# Fitting an antibody Fv to a thioesterase, one trial at a time

The target is a thioesterase from a Chloroflexota bacterium.

Target sequence: MSVEVGMQTSWQKQVDAEMTADRWGNKGVMVLATPTLVGLLEGTAVRAIADHLEPGWATVGTHIDLRHLKATPVGDTLTLMAEVTAVDGRRVTFHVKAEDSTGVAGEGTHERVVIELARFLQRVGPTG

Starting antibody Fv, with residues numbered sequentially along each chain: VH: QVQLVESGGGVVQPGGSLRLSCAASGFKISKYSMHWVRQVPGKGLEWVAIIRFGGAYKYYADSVQGRFTISRDNSKKTLFLRMNSLRAEDTAVYYCAKEEFRISALQYWGQGTLVTVSS VL: DIQMTQSPSTLSASVGDRVTITCRASQGIYDYLAWYQQKPGKAPKLLIYKASSLQSGVPSRFSGSGSGTEFTLTITSLQPEDFATYYCQQSFRYSTFGQGTKVEIK

Co-folded model of the target and the binder:
């Protein structure tokens, strides 16, 4: 496994109407939803290490601790960032951060576990 | 063992241009956000610019927007500040500084380089 | 822009004194505040980050507290090497420094 401390990525995403709290049942609240930000930052952590996993291997999220510190309106751009801060066996810890045009929008930590995909799916069991 | 050393300061006429350099050692410059901060002699600190880790995203103080450009060369471990259309109020000691991602603060600073804009 | 106001601007103290410097933000910045020490002719040195976390290698006589809009740097027993200028900095909306507090020998 070639996942190492210091692996990182950043990318930008413009907030659109499908990403808002309104989409999550909070009608009329047309700013970035917290669950959407969580998903974007989890995806950023996945991106940071994807090219360093062997074929047939992936990660699953096990913990996220995020402060969502400001309302980001539709049309503004998020810069999404993640960095590996610890590796302990198969457990990988990330620092994650999001900024918009005015500064820090969210910051926190995230943990993922490296798994062999086929074996992992067997253990979760069949559905249907 | 982290060290930052600025160079390229000097005396320049109003309207002139100058490029500052910051040589970095003891860390991979590409893994950190890097800043320029300036200080007029005898006055307080003023933030100037940031380049985010990865190098794609850059931001500037309003006072320098459109005139200054932050950049870096990862292979040479060097941060740059290109200063165009210099004004008397740009006279200051310019520091480069390293931000550690998770602490959101300027952990290490260079010694500074003096830029004087005068006729 | 978020303005950072320090008080006092200048402070006279003796070795052994307890020193308190305050920093007020013009709007809430949560805990995105750092404190720096600067001696004449030298670059600033990070003391405190995230309002209350002590930077590695900084003596434990330095401490920070506060959140939101009001923050305090405390030196519990001033030493000869602590006579310097101190700056706060918000990092919530990119960056703004306070105007500084000079700590001088009484």
């Amino acid at each position: 496994m070639s996942v190492e401390v210091g692996m990182q990525t950043s990318w930008q995403k413009q907030v659109d109407a499908e990403m808002t709290a309104d989409r999550w049942g909070n009608k009329g609240v047309m700013v970035l939803a917290t669950p959407t930000l969580v998903g974007l930052l989890e995806g950023t952590a996945v991106r940071a290490i994807a090219d360093h996993l062997e074929p047939g291997w992936a990660t699953v999220g096990t913990h996220i601790d995020l402060r969502h510190l400001k309302a980001t309106p539709v049309g503004d751009t998020l810069t999404l960032m993640a960095e590996v801060t610890a590796v302990d066996g198969r457990r990988v810890t990330f620092h994650v951060k999001a900024e918009d045009s005015t500064g820090v929008a969210g910051e926190g930590t995230h943990e993922r576990v490296v798994i062999e995909l086929a074996r992992f799916l067997q253990r979760v069991g069949p559905t249907g | 063992q982290v060290q930052l050393v600025e160079s390229g300061g000097g005396v320049v006429q109003p309207g002139g241009s100058l490029r500052l350099s910051c040589a970095a050692s003891g860390f991979k410059i590409s893994k950190y956000s890097m800043h320029w901060v300036r200080q007029v002699p005898g006055k307080g600190l003023e933030w100037v610019a940031i380049i985010r880790f990865g190098g794609a995203y850059k931001y500037y103080a309003d006072s320098v927007q459109g005139r200054f450009t932050i950049s870096r060369d990862n292979s040479k471990k060097t941060l740059f500040l290109r200063m165009n259309s210099l004004r008397a109020e740009d006279t200051a000691v310019y520091y480069c500084a390293k931000e550690e991602f998770r602490i959101s603060a300027l952990q290490y600073w260079g010694q500074g380089t003096l830029v004087t804009v005068s006729s | 822009d978020i303005q950072m106001t320090q008080s006092p601007s200048t402070l006279s103290a003796s070795v052994g004194d307890r020193v308190t410097i305050t920093c007020r933000a013009s709007q809430g910045i949560y805990d995105y505040l750092a404190w720096y020490q600067q001696k004449p002719g030298k670059a600033p040195k990070l003391l405190i980050y995230k309002a209350s976390s002590l930077q590695s290698g900084v003596p434990s006589r330095f401490s920070g507290s506060g959140s939101g809009t009001e923050f305090t740097l405390t030196i519990t027993s001033l030493q000869p090497e602590d006579f310097a200028t101190y700056y706060c900095q918000q990092s919530f909306r990119y960056s703004t420094f306070g105007q500084g507090t000079k700590v001088e020998i009484k």

Every structure and every effect on binding described here was computed, not measured.

## Trial 1: H:F53->M

H:F53 sits in CDR-H2, where its aromatic ring packs against Q8, T9, S10 and M81 of the target. The mutation swaps that ring for methionine's slender, flexible chain.

It is expected to make little difference, so the starting design remains the running best. M53 still covers the target's S10 and M81, and it trades Q8 and T9 for T79. One greasy side chain probably stands in for another here.

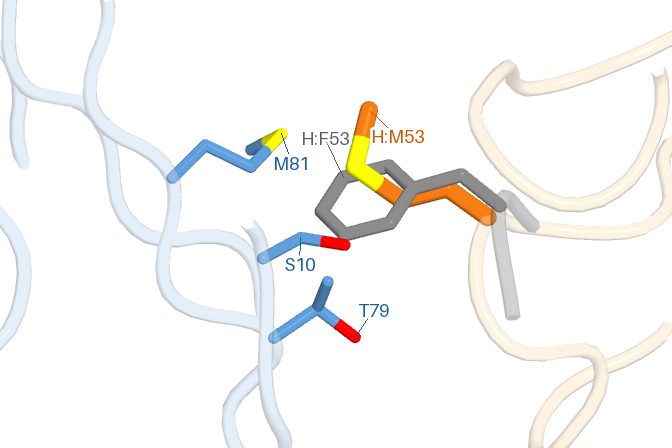
Close-up of H:F53->M with the target's S10, T79 and M81; the old side chain is gray, the new one orange and the target's residues blue, with the old binder laid onto the new pose. Dashes in these pictures mark polar contacts in a single prediction; the description keeps to bonds found in a majority of the models.

## Trial 2: H:Y57->L + L:Y94->G

H:Y57, also in CDR-H2, packs on the target's T79. L:Y94, in CDR-L3, makes only marginal contact with S101 and T102 in a target loop. Both mutations remove an aromatic ring, and the second removes the whole side chain.

Together they are expected to help, and both are carried forward. L57 keeps the packing on the target's T79, while G94 has no lasting contact. Nearby, H:F101 now also reaches the target's A82, and L:F92 exchanges L69 for G103. Perhaps the slimmer side chains let their neighbors settle better, but the pair cannot be separated.

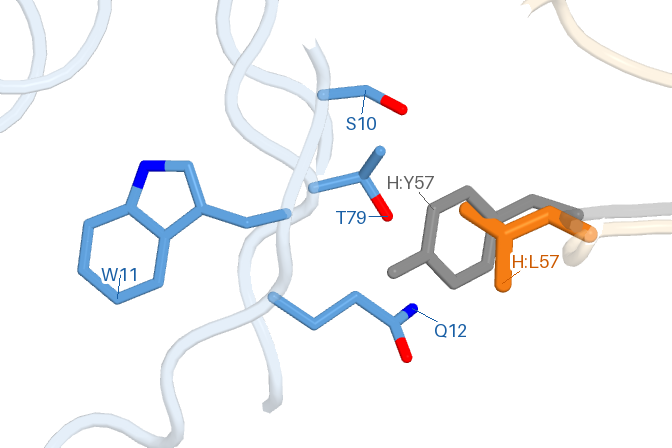
Close-up of H:Y57->L with the target's S10, W11, Q12 and T79.

## Trial 3: H:S30->N + H:F101->V

H:S30, in CDR-H1, lightly brushes the target's Q8. H:F101, in CDR-H3, is far more involved: its ring packs on M81, A82, E83, H95 and K97 across the target's strands.

The pair is expected to hurt, and the running best stands. N30 has no lasting contact. V101 keeps M81 and K97 and adds a backbone H-bond to K97, but loses the other three residues, and the whole pose shifts. Valine is probably too small to cover the surface that phenylalanine did, though the N30 mutation may contribute.

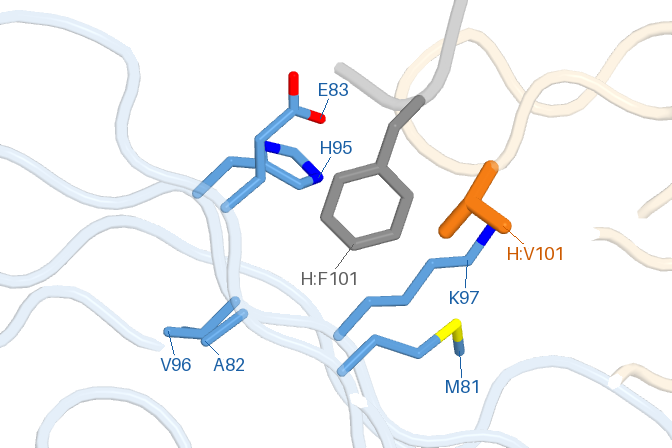
Close-up of H:F101->V with the target's M81, A82, E83, H95, V96 and K97.

## Trial 4: H:F53->A

Back at position 53, the running best still has phenylalanine, now packed on the target's Q8 and M81. Alanine cuts the side chain down to a single methyl group.

The mutation is expected to hurt and is dropped. A53 gains a backbone H-bond to the target's S10, but the packing on Q8 and M81 disappears, and the neighboring H:L57 loses its hold on T79. The likely reason is size: alanine has too little greasy surface to fill this spot.

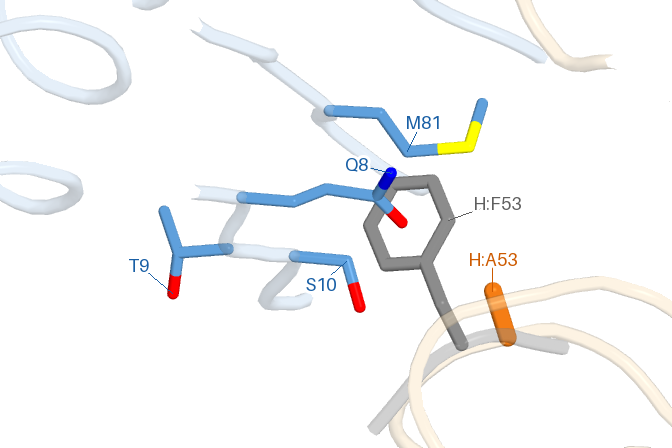
Close-up of H:F53->A with the target's Q8, T9, S10 and M81.

## Trial 5: L:F92->L

L:F92, in CDR-L3, packs on G103 and V104 of the target and shares a backbone-to-backbone H-bond with V104. Leucine is still hydrophobic, but it is smaller and has no ring.

This mutation is expected to hurt, so F92 stays. L92 keeps the H-bond and the packing on the target's V104 but loses G103. The pose also shifts, and several heavy-chain contacts rearrange with it. It seems that hydrophobicity alone is not enough here, and that the broad aromatic ring matters.

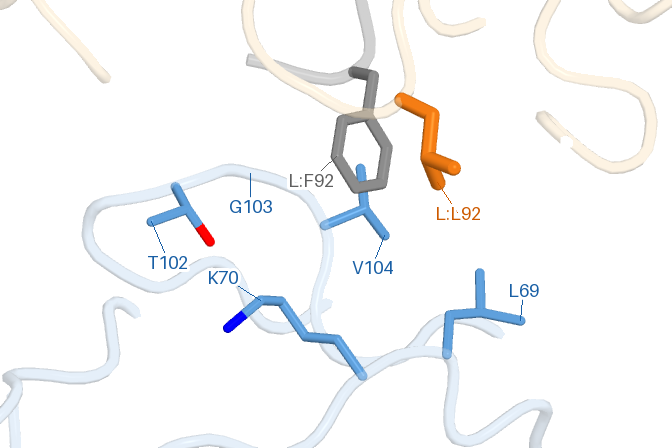
Close-up of L:F92->L with the target's L69, K70, T102, G103 and V104.

## Trial 6: H:F53->M

This is the mutation of trial 1, now made in a binder that carries H:L57 and L:G94. As before, H:F53 packs on the target's Q8 and M81.

This time it is expected to help, and M53 joins the running best. It packs on the target's S10 and M81 and makes a backbone H-bond to Q12. The pose shifts: H:R52 now packs on the target's E99 and its side chain H-bonds to the backbone of D100, while H:L57 moves from T79 to T77. Methionine's flexibility may suit the altered surroundings, which would explain why the same mutation gives a different result here.

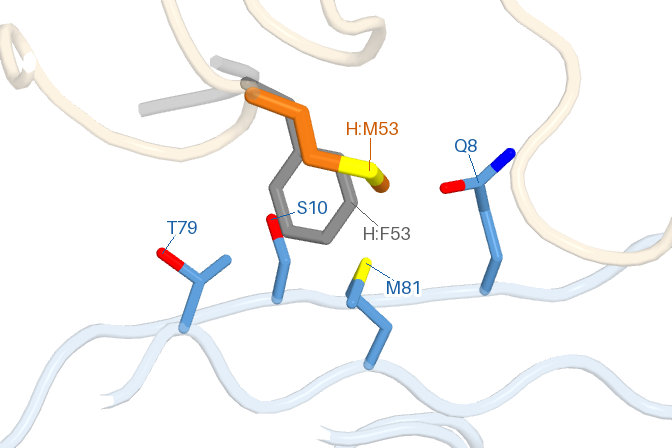
Close-up of H:F53->M in the later binder, with the target's Q8, S10, T79 and M81 and the old binder laid onto the new pose.

## Trial 7: H:G55->Y + H:F101->Y

H:G55, in CDR-H2, has no side chain and just grazes the target's Q12. H:F101 packs on M81, A82, E83 and K97, with a backbone H-bond to K97. Both positions become tyrosine.

The pair is expected to hurt badly, and neither mutation is kept. Y55 gains nothing beyond the same light touch on the target's Q12. Y101 wins an H-bond to E83 and keeps the one to K97, but of its packing only M81 survives. L:R93 also loses its contacts with the target's K70 and T102. Tyrosine's polar hydroxyl may fit poorly where F101 was packed, although the bulk added at position 55 could be as much to blame.

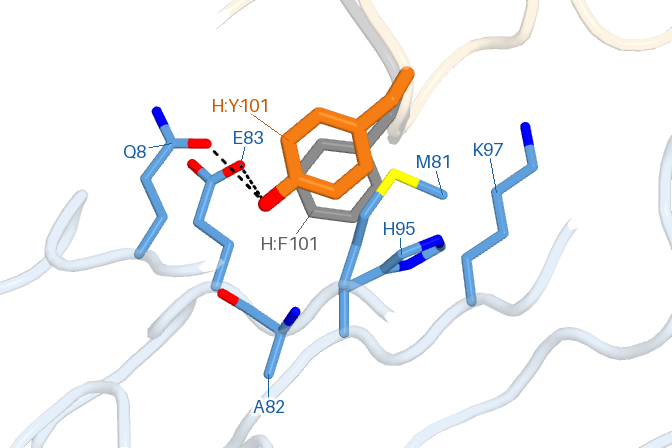
Close-up of H:F101->Y with the target's Q8, M81, A82, E83, H95 and K97.

## Trial 8: H:M53->Y + H:S104->G

H:M53 packs on the target's S10 and M81 and makes a backbone H-bond to Q12. H:S104, in CDR-H3, H-bonds to the target's K97. The mutations bring a ring with a hydroxyl to the first position and strip the side chain from the second.

They are expected to hurt badly, so M53 and S104 remain. Y53 keeps S10 and the backbone H-bond but loses the target's M81, and G104 loses its H-bond to K97. A polar hydroxyl is probably less welcome than a purely greasy side chain near M81, but this trial alone cannot divide the blame.

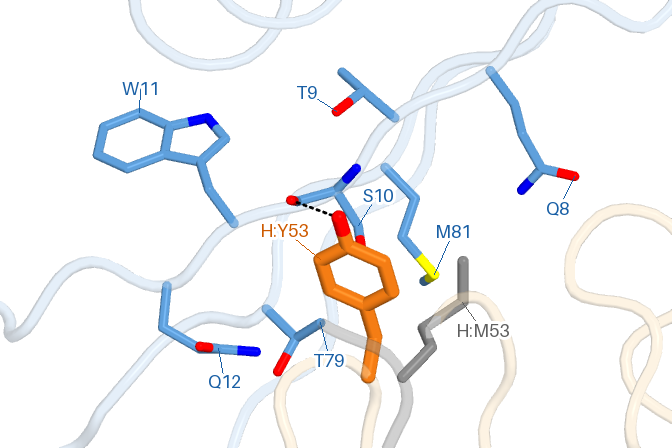
Close-up of H:M53->Y with the target's Q8, T9, S10, W11, Q12, T79 and M81.

## Trial 9: L:Y30->V

L:Y30, in CDR-L1, lays its aromatic side chain against L69 in a target loop. Valine is hydrophobic too, but much shorter.

The mutation is expected to hurt, and Y30 stays. V30 only grazes the target's R67 and L69, and a new contact between H:K31 and Q8 does not make up for it. Valine is probably too small to cover L69.

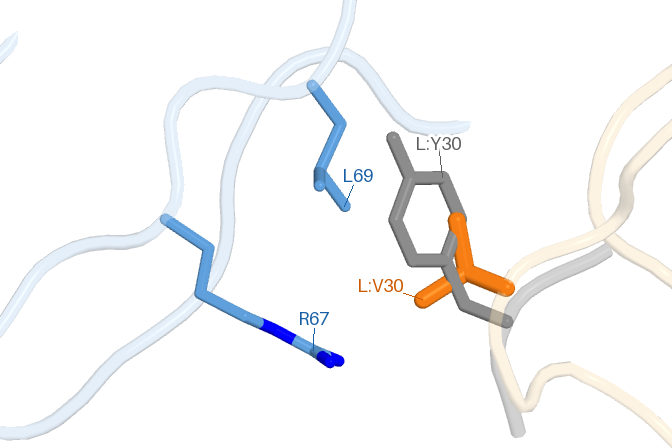
Close-up of L:Y30->V with the target's R67 and L69.

## Trial 10: H:R52->T + H:R102->H

Both arginines face acidic residues. H:R52, in CDR-H2, forms a salt bridge with the target's E99, packs on it, and H-bonds through its side chain to the backbone of D100. H:R102, in CDR-H3, forms a salt bridge with the target's E83 and packs on E83 and H95.

Replacing both is expected to hurt badly, and both arginines are retained. T52 merely skims the target's Q12 and T79. H102 keeps an H-bond to E83 and its packing on H95, but the salt bridge is gone. Lost charge pairing is the natural explanation, though the trial does not show which arginine matters more.

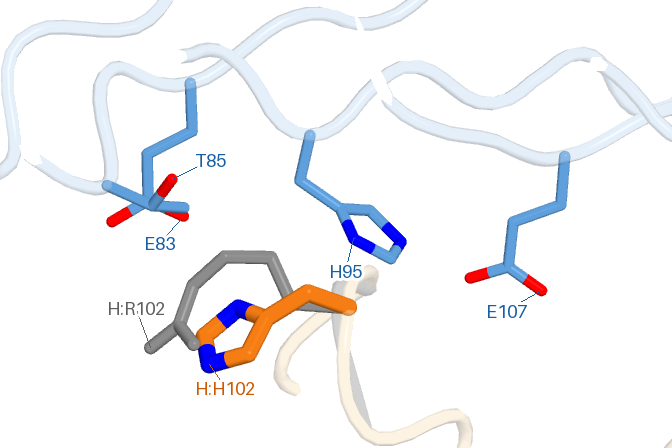
Close-up of H:R102->H with the target's E83, T85, H95 and E107.

## Trial 11: H:G55->R + H:F101->D

H:G55 again offers only its faint touch on the target's Q12, and H:F101 its packing on M81, A82, E83 and K97 plus the backbone H-bond to K97. One mutation adds a long, positive side chain; the other replaces a ring with a negative charge.

The pair is expected to hurt badly and goes no further. R55 does pack on the target's Q12 and adds a backbone H-bond to it. D101 keeps M81 and the H-bond to K97, but loses the rest and sits near the like-charged E99. Putting an acid near the target's own acids is a plausible cause, with R55 as a possible accomplice.

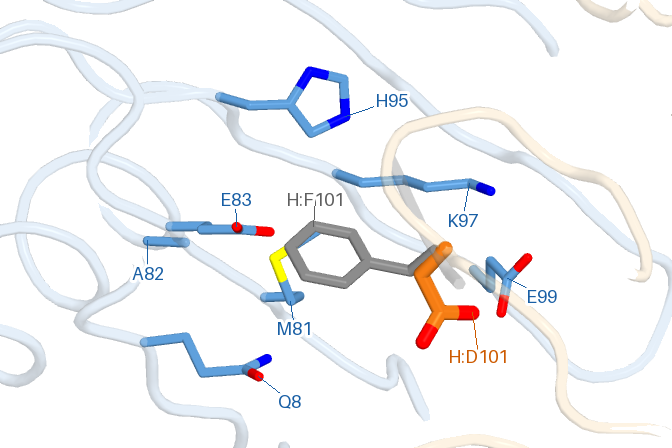
Close-up of H:F101->D with the target's Q8, M81, A82, E83, H95, K97 and E99.

## Trial 12: H:L57->I + L:Y30->D

H:L57 packs on the target's Q12 and T77, and L:Y30 on L69. Isoleucine moves the branch in the side chain closer to the backbone, while aspartate swaps an aromatic ring for a charge.

Together they are expected to hurt badly, and the running best is unchanged. I57 holds Q12 but loses the target's T77. D30 gains a salt bridge with R67 and gives up L69. The new charge pair evidently does not compensate, perhaps because the greasy contact with L69 is worth more, but I57 may share the damage.

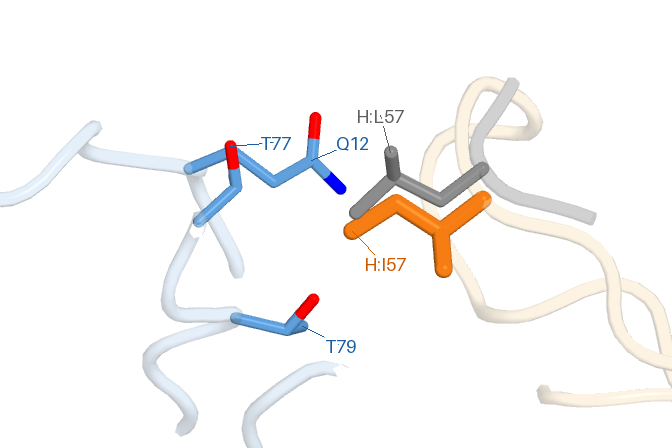
Close-up of H:L57->I with the target's Q12, T77 and T79.

## Trial 13: H:G55->L

Here position 55 is changed on its own. Glycine's light touch on the target's Q12 gives way to a hydrophobic side chain that could reach further.

The mutation is expected to hurt, so the glycine stays. L55 does pack on the target's Q12, yet the neighboring H:M53 loses its backbone H-bond to that same residue. The added bulk probably disturbs the loop more than the extra contact repays.

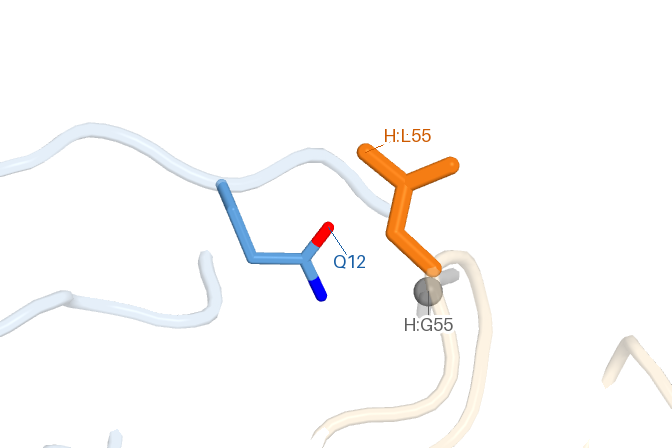
Close-up of H:G55->L with the target's Q12.

## Trial 14: H:S104->G + L:R93->Q

H:S104 H-bonds to the target's K97. L:R93, in CDR-L3, packs on K70 and T102 in the target's loops. Glycine removes the first side chain, and glutamine shortens the second and takes away its charge.

The pair is expected to leave binding about where it was, and neither mutation is adopted. G104 and Q93 are both reduced to faint contacts. In return, L:F92 packs on the target's K70 and makes a backbone H-bond to it, and L:Y32 packs on R67. These gains may offset the losses.

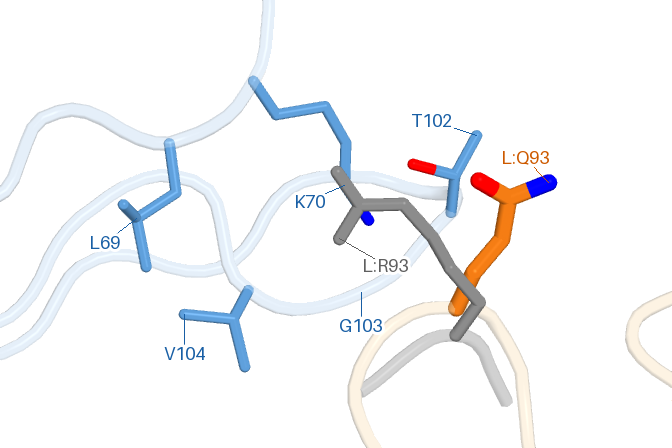
Close-up of L:R93->Q with the target's L69, K70, T102, G103 and V104.

## Trial 15: H:A56->N + L:S95->T

H:A56, in CDR-H2, just brushes the target's Q12, and L:S95, in CDR-L3, has no lasting contact with the target. Both mutations are modest: a small polar side chain for a methyl, and one extra methyl on a serine.

They are expected to help, and both enter the running best. The contacts do not explain why: N56 touches Q12 as lightly as alanine did, and T95 still has no steady contact.

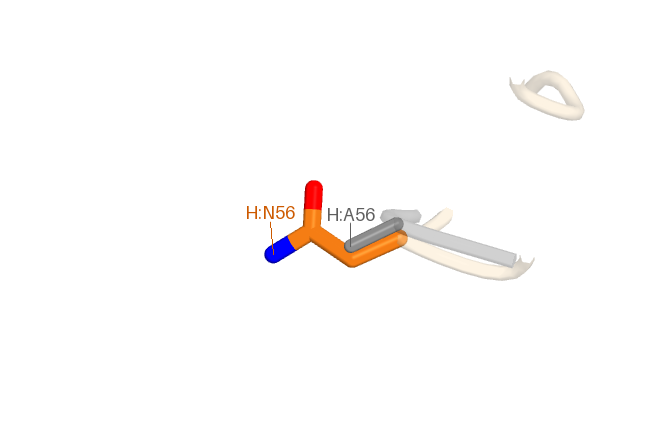
Close-up of H:A56->N, where no target residue is close enough to be drawn.

## Trial 16: H:F101->L + L:Y30->F

H:F101 still packs on the target's M81, A82, E83 and K97 and makes its backbone H-bond to K97, while L:Y30 packs on L69. Leucine gives up a ring; phenylalanine gives up only a hydroxyl.

The pair is expected to hurt, and both original residues stay. F30 packs on the target's L69 just as tyrosine did. L101 holds M81 and E83 and picks up Q8, but loses A82 and K97, including the H-bond. The loss of the ring at 101 is the more visible change, though the hydroxyl at 30 cannot be ruled out.

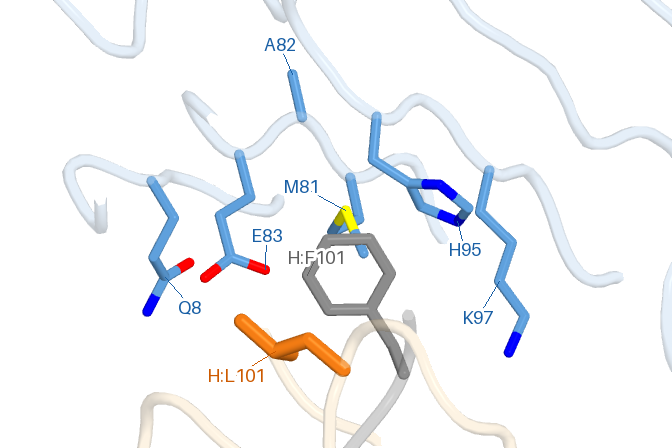
Close-up of H:F101->L with the target's Q8, M81, A82, E83, H95 and K97.

## The overall best

The best design is the one from trial 15. It carries H:F53->M, H:A56->N, H:Y57->L, L:Y94->G and L:S95->T. It is expected to bind far better than the start, and its modelled interface is a confident one.

Final design: VH: QVQLVESGGGVVQPGGSLRLSCAASGFKISKYSMHWVRQVPGKGLEWVAIIRMGGNLKYYADSVQGRFTISRDNSKKTLFLRMNSLRAEDTAVYYCAKEEFRISALQYWGQGTLVTVSS VL: DIQMTQSPSTLSASVGDRVTITCRASQGIYDYLAWYQQKPGKAPKLLIYKASSLQSGVPSRFSGSGSGTEFTLTITSLQPEDFATYYCQQSFRGTTFGQGTKVEIK

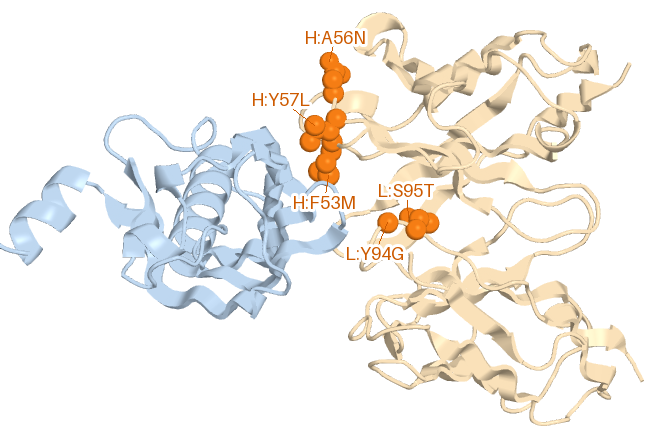
The whole final complex, with the target in pale blue, the binder in pale orange and the side chains that differ from the start as orange spheres.

## What this target wants from a binder

The predictions favor a greasy center framed by positive charge. Position H:53 wants a mid-sized hydrophobic side chain over the target's S10 and M81: methionine does best, alanine is too small, and tyrosine looks poor, though it was tried only alongside another mutation. H:101 seems to want phenylalanine. Valine, leucine, tyrosine and aspartate all came out worse, but each had a partner.

H:R52 and H:R102 answer the target's acidic E99 and E83. Losing both is expected to be costly, so keep them together until they are tested apart, and avoid adding acids nearby.

On the light chain, L:F92 should stay aromatic against the target's V104. L:Y30 should keep a large side chain over L69, since valine is expected to hurt; phenylalanine makes the same contact but is not cleared.

Keep H:55 as glycine: leucine alone is expected to hurt, and the two larger residues tried there were in pairs that fared worse still. Leucine at H:57 looks sound, with its partner's share unknown. Finally, a mutation's value depends on its surroundings. H:F53->M is expected to do little in the starting design and to help in a later one, so a neutral result can be worth revisiting.